The target was an archaeal protein containing an ArsR-type helix-turn-helix domain, a fold commonly used to bind DNA. The site on it combined a largely nonpolar patch, formed by helices and a connecting loop, with a neighbouring stretch of strand and loop rich in lysine and arginine.

Target sequence: MTGKFDFDTWQAKLIALEIANEVGRAILKSLSQEPKTATQMSKALGIPLPTILFHLSRLEEAGIVVYRKSLGKRLREVKVYSVSSNDIVFSIGGEKNGQE

The starting design was a helical minibinder of 93 residues: SDLREDAEAILRALEDPNFDAEELVDDAIDVYLALMEGPDADKITAAEIGELFQKADELQNAAFNPSSSKEEIKAKIKELAEVLLRVVERIEQ

In silico complex, binder last:
């Protein structure tokens, strides 16, 4: 389920930690506008690339950020990141009557 | 192998006193990104991740600081490239 997280999962914990973090929020807002490489985000946000990669890894592990491979400089494969959903919904539990 | 060759090429380019600092900064960061996003990323140890993080951060901070000397930037390029080379060589074994 894109953008929907069970409250009691470690993925929900990761998302909560990242949205509480200024950098995590900046990355998500940047990717909501358009897909970007890590280098493009680093330049656009003025945040060092290692920091961008750290947060992208956590956001990807949580499932809110995905990537596709593309060709970049020197025809080397590069990841182009995007958000899997523009909405984040935490399900506290008791989801008995699912919606379609 | 491509990453090893690129890291070695960076180190050799630094021996030219007229090296292009902006170009070599971009090259070193490109190799770093390729390693961290590449298929061998899972083989990088936690200690190596920390070392790479530190050296890439230091290089970018030096490159972004207009007061940084060419010699300071050269040192940071060399430091990152040496860690990249060491990590890539270990993974290839």
């Amino acid at each position: 389920m894109t953008g929907k997280f069970d409250f009691d999962t470690w993925q929900a914990k990761l998302i909560a930690l990242e949205i509480a973090n200024e950098v995590g929020r900046a990355i998500l807002k940047s990717l909501s506008q358009e897909p970007k490489t890590a280098t493009q985000m680093s330049k656009a946000l003025g945040i060092p690339l290692p920091t961008i990669l750290f947060h992208l890894s956590r956001l990807e592990e949580a499932g809110i950020v995905v990537y596709r491979k593309s060709l970049g400089k020197r025809l080397r494969e590069v990841k182009v990141y995007s958000v899997s959903s523009n909405d984040i919904v935490f399900s506290i539990g008791g989801e008995k009557n699912g919606q379609e | 192998s491509d990453l090893r060759e690129d890291a070695e090429a960076i180190l050799r380019a630094l021996e030219d006193p007229n090296f292009d600092a902006e170009e070599l900064v971009d090259d070193a960061i490109d190799v770093y990104l390729a390693l961290m996003e590449g298929p061998d990323a899972d083989k990088i140890t936690a200690a190596e991740i920390g070392e790479l993080f530190q050296k890439a951060d230091e290089l970018q901070n030096a490159a972004f600081n207009p007061s940084s000397s060419k010699e300071e930037i050269k040192a940071k390029i060399k430091e990152l490239a040496e860690v990249l080379l060491r990590v890539v060589e270990r993974i290839e074994q």

All structures and outcomes here were computed rather than measured, so they are plausible predictions that remain unverified. Each step made one or more replacements in the parent, meaning the best design up to that point.

Step 1 changed alanine 56 to valine in the binder's third helix, where the alanine rested against the target's Pro50. The modelled interaction got much stronger, and this variant became the parent. Valine touched the same proline, so the gain probably came from a closer fit, with its extra methyl groups covering more of the nonpolar ring.

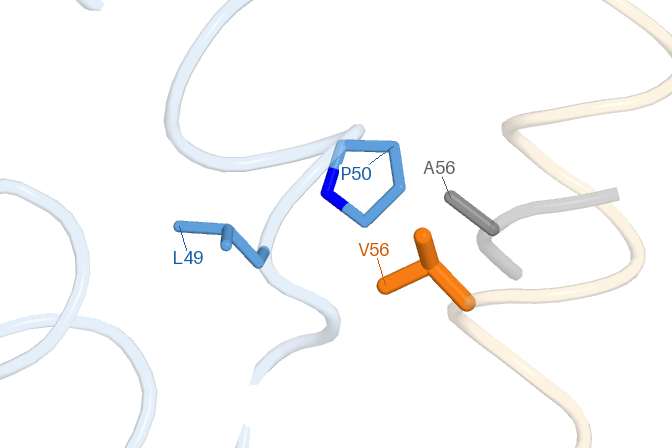
Alanine 56 to valine, with the old side chain in gray, the new one in orange, and target residues Leu49 and Pro50 in blue. Throughout, dashed lines are the polar contacts of just the one model drawn; a bond that most other predictions lack is treated as absent in the text.

Step 2 took glutamate 37 to asparagine in the second helix. The glutamate lay against the target's Lys79 and hydrogen-bonded to that residue's backbone and to Tyr81. Predicted binding was greatly reduced, and the parent was kept. The variant could not be placed reliably on the target. Asparagine is shorter and uncharged, and likely could not reproduce the glutamate's hydrogen bonds.

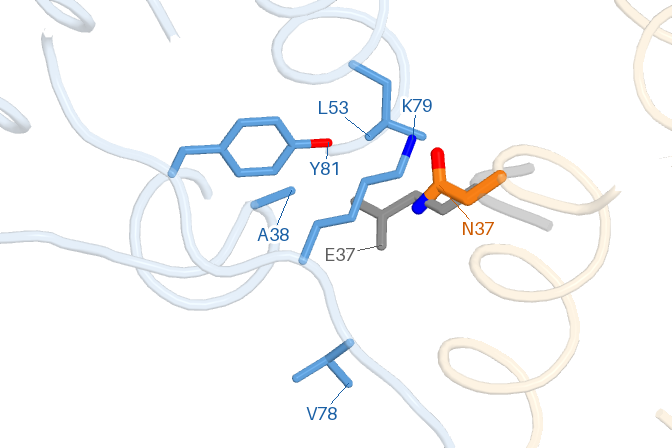
Glutamate 37 to asparagine, near target residues Val78, Lys79 and Tyr81.

In step 3 the replacement was valine 56 to isoleucine, at the contact with the target's Pro50. The result was far inferior by the score, so valine stayed. Isoleucine still met the proline, but the binder's Glu37 lost its hydrogen bond to the backbone of target Lys79. The space seemed to suit valine, with one more carbon perhaps enough to shift the binder and disturb a contact on another helix.

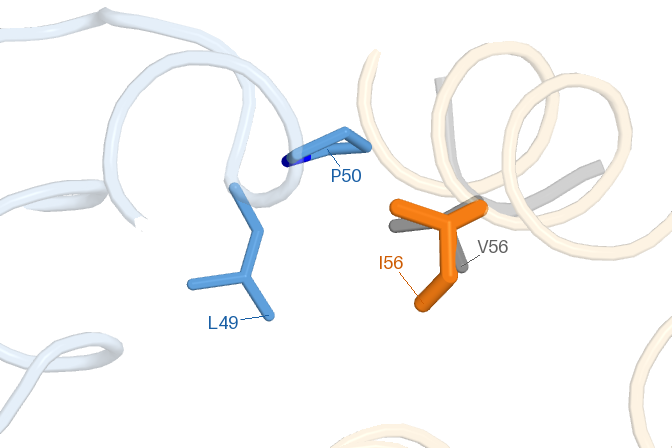
Valine 56 to isoleucine, beside target residues Leu49 and Pro50.

Step 4 combined aspartate 6 to threonine, glutamate 37 to methionine and glutamine 60 to isoleucine. In the parent, Asp6 on the first helix formed a salt bridge with target Arg76, Glu37 held target Lys79 and Tyr81, and Gln60 on the third helix hydrogen-bonded to target Ser42 and the Leu49 backbone. The modelled interface deteriorated sharply, and the set was dropped. No dependable arrangement of the complex emerged. The replacements could not be judged separately, although neither methionine nor isoleucine could have supplied the hydrogen bonds of the side chain it displaced.

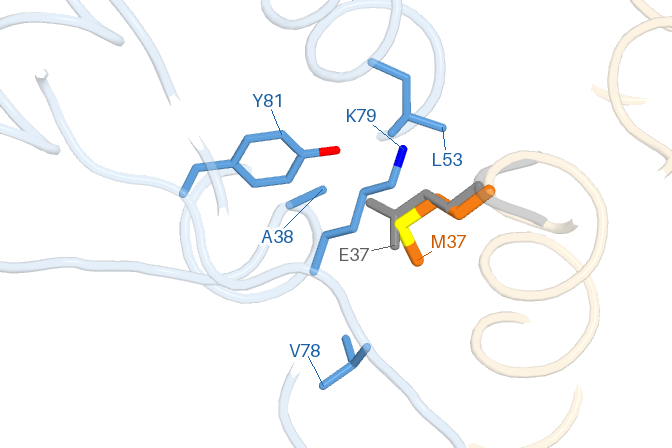
Glutamate 37 to methionine, with the variant laid onto the parent's pose near target residues Val78, Lys79 and Tyr81.

Step 5 changed leucine 3 to serine, at a first-helix position that only grazed the target's Arg76. This variant was predicted to bind more weakly and was set aside. Serine made similarly marginal contact, while the bond from the binder's Glu37 to the target's Lys79 backbone disappeared. The local contacts did not explain that distant loss.

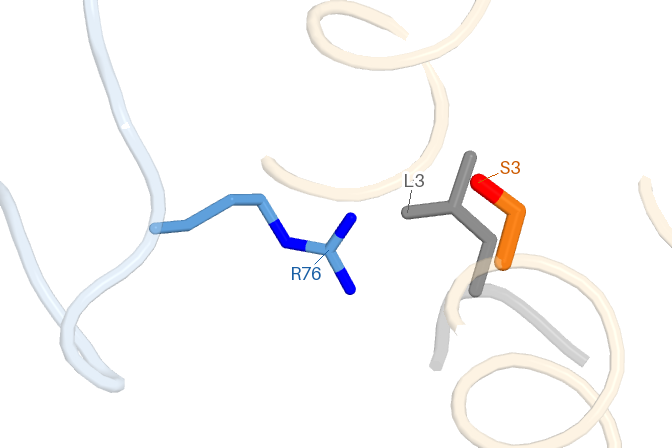
Leucine 3 to serine, next to target residue Arg76.

Glutamate 37 to proline was step 6, at the side chain that bonded to the target's Lys79 backbone and Tyr81. The modelled interaction became much weaker, and glutamate was retained. There was no trustworthy pose to inspect. Proline cannot make those side-chain hydrogen bonds, and it may also have distorted the second helix.

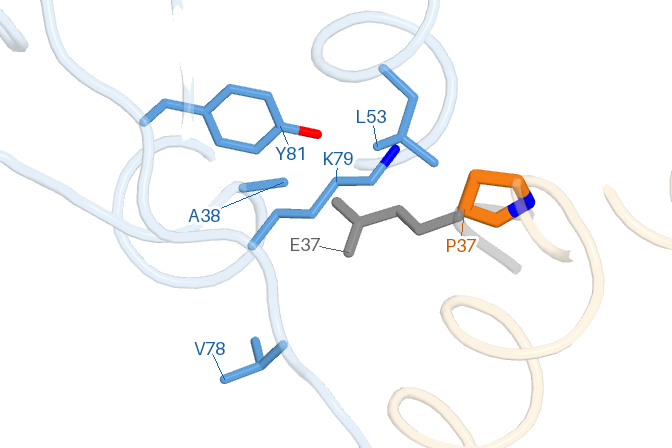
Glutamate 37 to proline, with target residues Ala38, Leu53, Val78, Lys79 and Tyr81.

Step 7 took aspartate 27 to asparagine on the second helix, where the aspartate formed a salt bridge with the target's Arg74. Predicted binding was essentially unchanged, and the parent stayed as it was. Asparagine hydrogen-bonded to the same arginine and lay against it, so a neutral polar contact apparently served about as well as the charge pair.

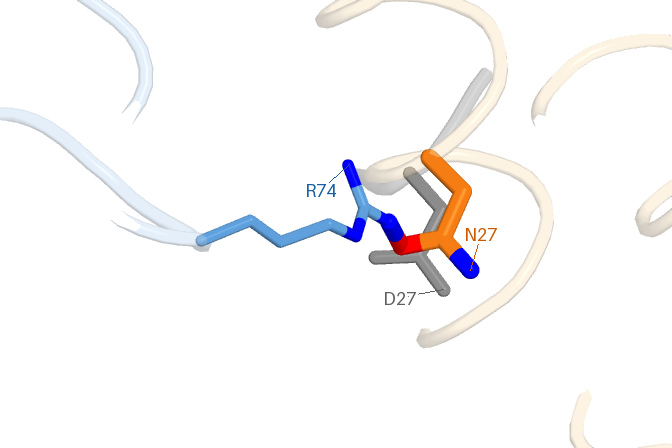
Aspartate 27 to asparagine, beside target residue Arg74.

Step 8 changed alanine 34 to aspartate, further along the second helix, where the alanine sat against the target's Arg76. The variant was inferior by the score and was not carried forward. Aspartate did form a salt bridge with Arg76, but the binder's Glu37 lost its bond to the target's Lys79 backbone. A plausible reading is that accommodating the new charge pair disturbed a more valuable contact about one helical turn away.

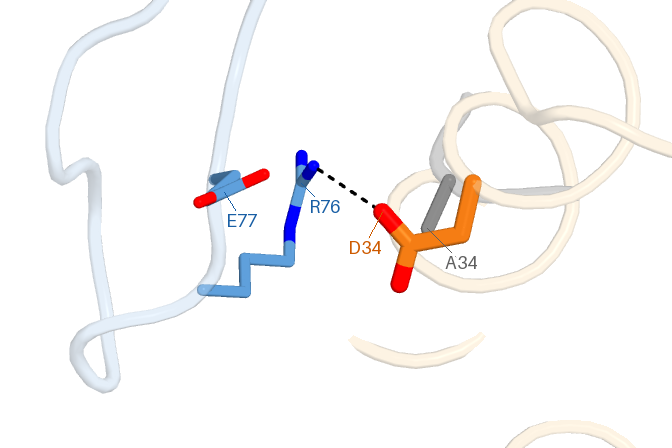
Alanine 34 to aspartate, near target residues Arg76 and Glu77.

In step 9 the replacement was phenylalanine 53 to alanine in the binder's third helix, where the aromatic ring leaned on the target's Pro50. Predicted binding improved, making this the new parent. Alanine still reached the proline, although the binder's Gln60 lost its hydrogen bond to target Ser42. The contacts offered no clear explanation, but the ring may have been bulkier than this spot comfortably allowed.

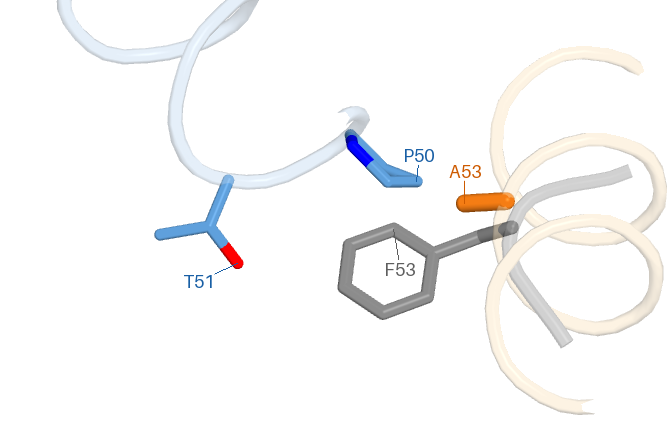
Phenylalanine 53 to alanine, beside target residues Pro50 and Thr51.

Step 10 took leucine 33 to tryptophan, at a second-helix position in contact with the target's Leu53. The modelled interface deteriorated badly, and leucine was kept. The binder no longer had a well-defined placement. Two leucines can fit closely together, and the large, rigid indole probably found no room between the proteins.

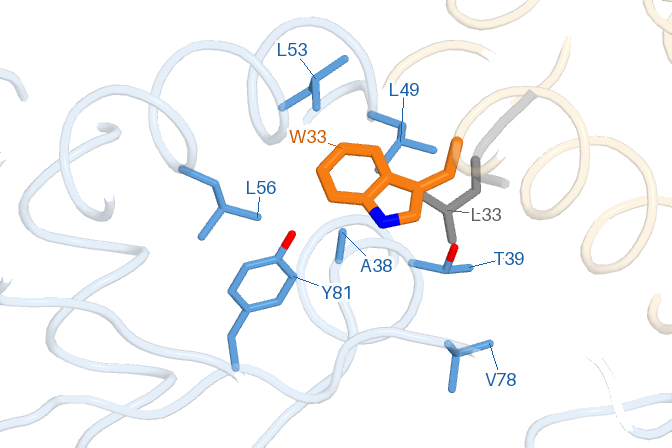
Leucine 33 to tryptophan, among target residues including Leu49, Leu53, Val78 and Tyr81.

Step 11 changed valine 31 to alanine, also in the second helix, where the valine just brushed the target's Arg76. The score was about level, so the parent was left alone. Alanine remained at the fringe of that arginine. Elsewhere, binder Tyr32 gained contact with target Pro50 and binder Gln60 regained its bond to target Ser42, while binder Asp26 lost a salt bridge with target Lys73. These shifts may have offset one another.

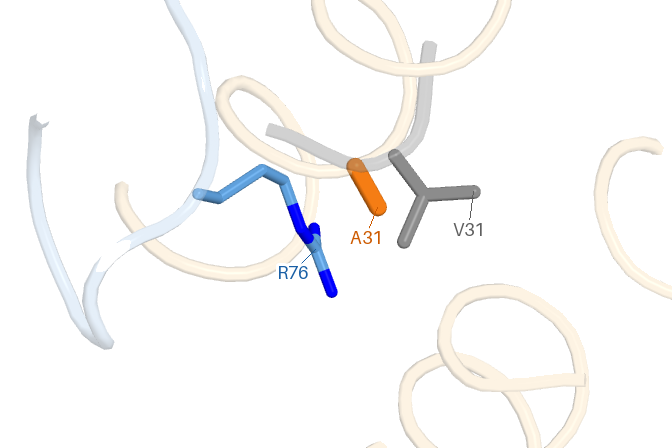
Valine 31 to alanine, near target residue Arg76.

Step 12 was aspartate 57 to threonine in the third helix, where the aspartate made only glancing contact with the target's Pro48. The variant was predicted to bind more tightly and became the parent. Threonine settled against Pro48, its methyl group probably a better neighbour for the ring than a carboxylate. The binder's Tyr32 also gained contact with target Pro50, its Asp6 added a salt bridge to target Arg74, and its Asp30 took over from Asp26 as the partner of target Lys73. The benefit may therefore not have been wholly local.

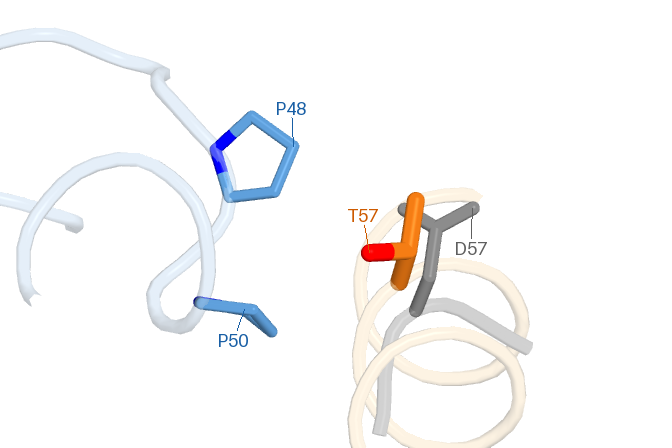
Aspartate 57 to threonine, beside target residues Pro48 and Pro50.

Step 13 made the single replacement of glutamine 60 to isoleucine. In this parent, the glutamine lay against the target's Pro48 and hydrogen-bonded to its Ser42 and Leu49 backbone. Predicted binding fell steeply, and glutamine stayed. The variant's position on the target was uncertain. A branched hydrocarbon cannot satisfy a hydroxyl or a backbone polar group, which likely made the amide hard to replace even beside a nonpolar patch.

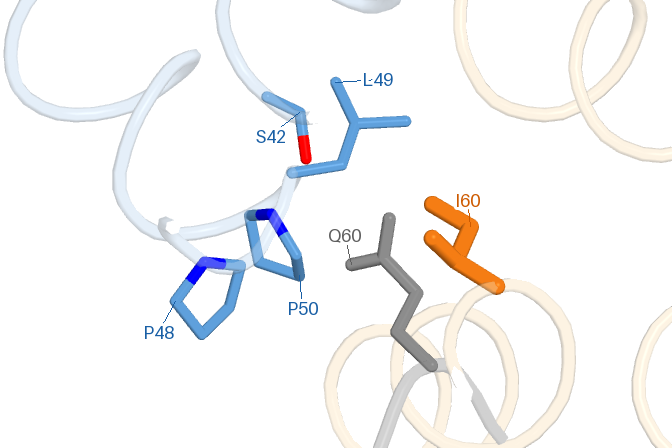
Glutamine 60 to isoleucine, with target residues Ser42, Pro48, Leu49 and Pro50.

Step 14 brought together tyrosine 32 to alanine, glutamate 37 to valine and valine 56 to alanine. The tyrosine, on the second helix, covered the target's Leu49, Pro50 and Leu53; the glutamate bonded to target Lys79 and Tyr81; and the valine touched target Pro50. The combination was far inferior by the score and was discarded. It gave no reliable pose. Losing nonpolar surface and hydrogen bonds together was a likely cause, but the tyrosine's own share could not be isolated.

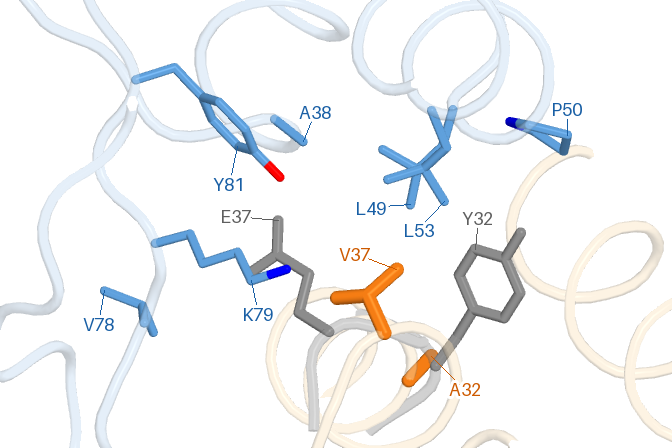
Glutamate 37 to valine and tyrosine 32 to alanine, near target residues Leu49, Pro50, Leu53, Lys79 and Tyr81.

Step 15 combined aspartate 6 to threonine, phenylalanine 64 to tryptophan and glutamate 72 to glutamine. The aspartate had salt bridges with the target's Arg74 and Arg76, whereas neither Phe64 in the binder's third helix nor Glu72 in its fourth touched the target consistently. The modelled interaction got stronger, and all three replacements passed into the parent. Trp64 lay across the target's Gly46, Ile47 and Pro48. Binder Thr6 hydrogen-bonded to target Arg76, which binder Leu3 now also pressed against, and Gln72 still had no lasting contact. The broad indole covering the loop was an appealing explanation, but it was never tested alone.

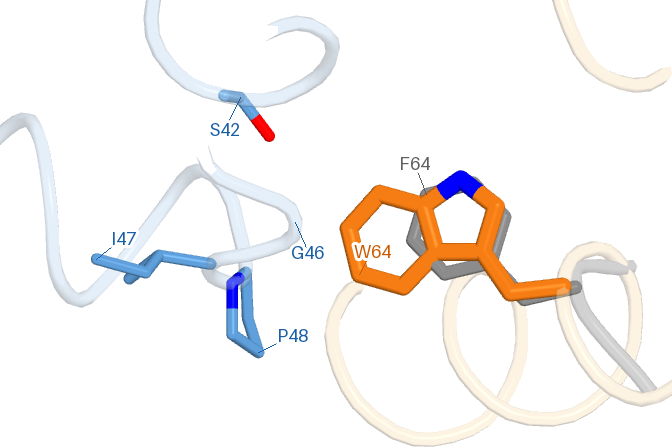
Phenylalanine 64 to tryptophan, with target residues Ser42, Gly46, Ile47 and Pro48.

In step 16 the replacements were alanine 34 to glycine, threonine 57 to leucine and glutamine 60 to arginine. On the target, the alanine now only skimmed Arg76, the threonine rested on Pro48, and the glutamine touched Pro48 and Leu49 while bonding to Ser42 and the Leu49 backbone. This variant was predicted to bind far more weakly, so the parent stood. No convincing placement was found. Arginine may have fitted the glutamine's site poorly, though a helix loosened by glycine or crowding by leucine could also have contributed.

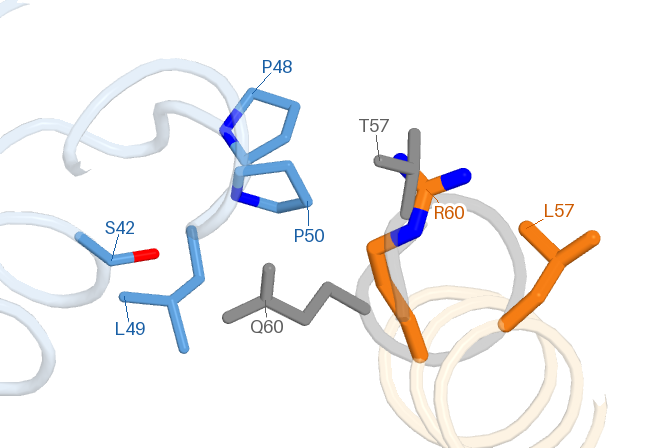
Glutamine 60 to arginine and threonine 57 to leucine, near target residues Ser42, Pro48, Leu49 and Pro50.

Step 17 changed threonine 6 to glutamate, where the threonine hydrogen-bonded to the target's Arg76. Predicted binding hardly moved, and threonine was kept. Glutamate formed a salt bridge with the arginine, while the binder's Leu3 lost its contact there. As at binder position 27, a charge pair seemed to offer no net advantage over a neutral hydrogen bond.

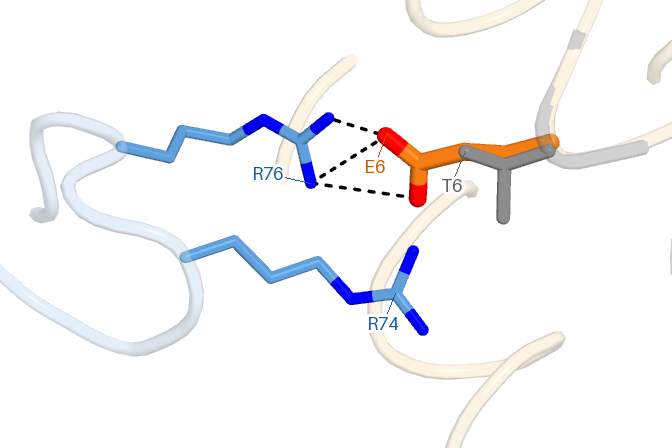
Threonine 6 to glutamate, beside target residues Arg74 and Arg76.

The best design overall was the one from step 15, which was far superior to the start by the score and had a confidently predicted interface. It carried alanine 56 to valine, phenylalanine 53 to alanine, aspartate 57 to threonine, aspartate 6 to threonine, phenylalanine 64 to tryptophan and glutamate 72 to glutamine.

Final sequence: SDLRETAEAILRALEDPNFDAEELVDDAIDVYLALMEGPDADKITAAEIGELAQKVTELQNAAWNPSSSKEQIKAKIKELAEVLLRVVERIEQ

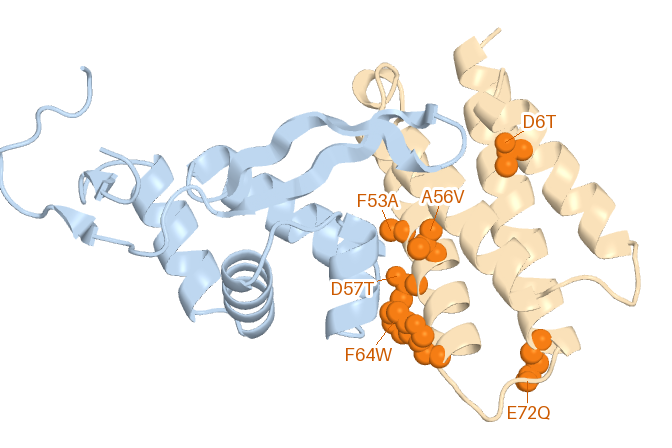
The whole final complex, with the target in pale blue, the binder in pale orange, and the side chains that differ from the start as orange spheres.

Taken together, the predictions favored a closely fitted nonpolar centre held between polar anchors. The anchors were the binder's Glu37, reaching the target's Lys79 backbone and Tyr81, and its Gln60, reaching the target's Ser42 and Leu49 backbone. Every variant that replaced either had greatly reduced predicted binding, and the modelled interface also deteriorated whenever a replacement elsewhere cost Glu37 its backbone bond.

Over the target's Pro48, Leu49, Pro50 and Leu53, side-chain size appeared to matter most. The favored binder had alanine at 53, valine at 56, threonine at 57 and leucine at 33, with Tyr32 and Met36 completing the patch. Its Trp64 extended the contact onto the adjoining loop, though the evidence for it came only from a combination. Facing the target's Lys73, Arg74 and Arg76, the binder kept several aspartates, but acidic and neutral polar side chains did about equally well at positions 6 and 27. The predictions argued against extra bulk at binder positions 33 and 56, serine at 3, aspartate at 34 despite its salt bridge, and above all giving up Glu37 or Gln60.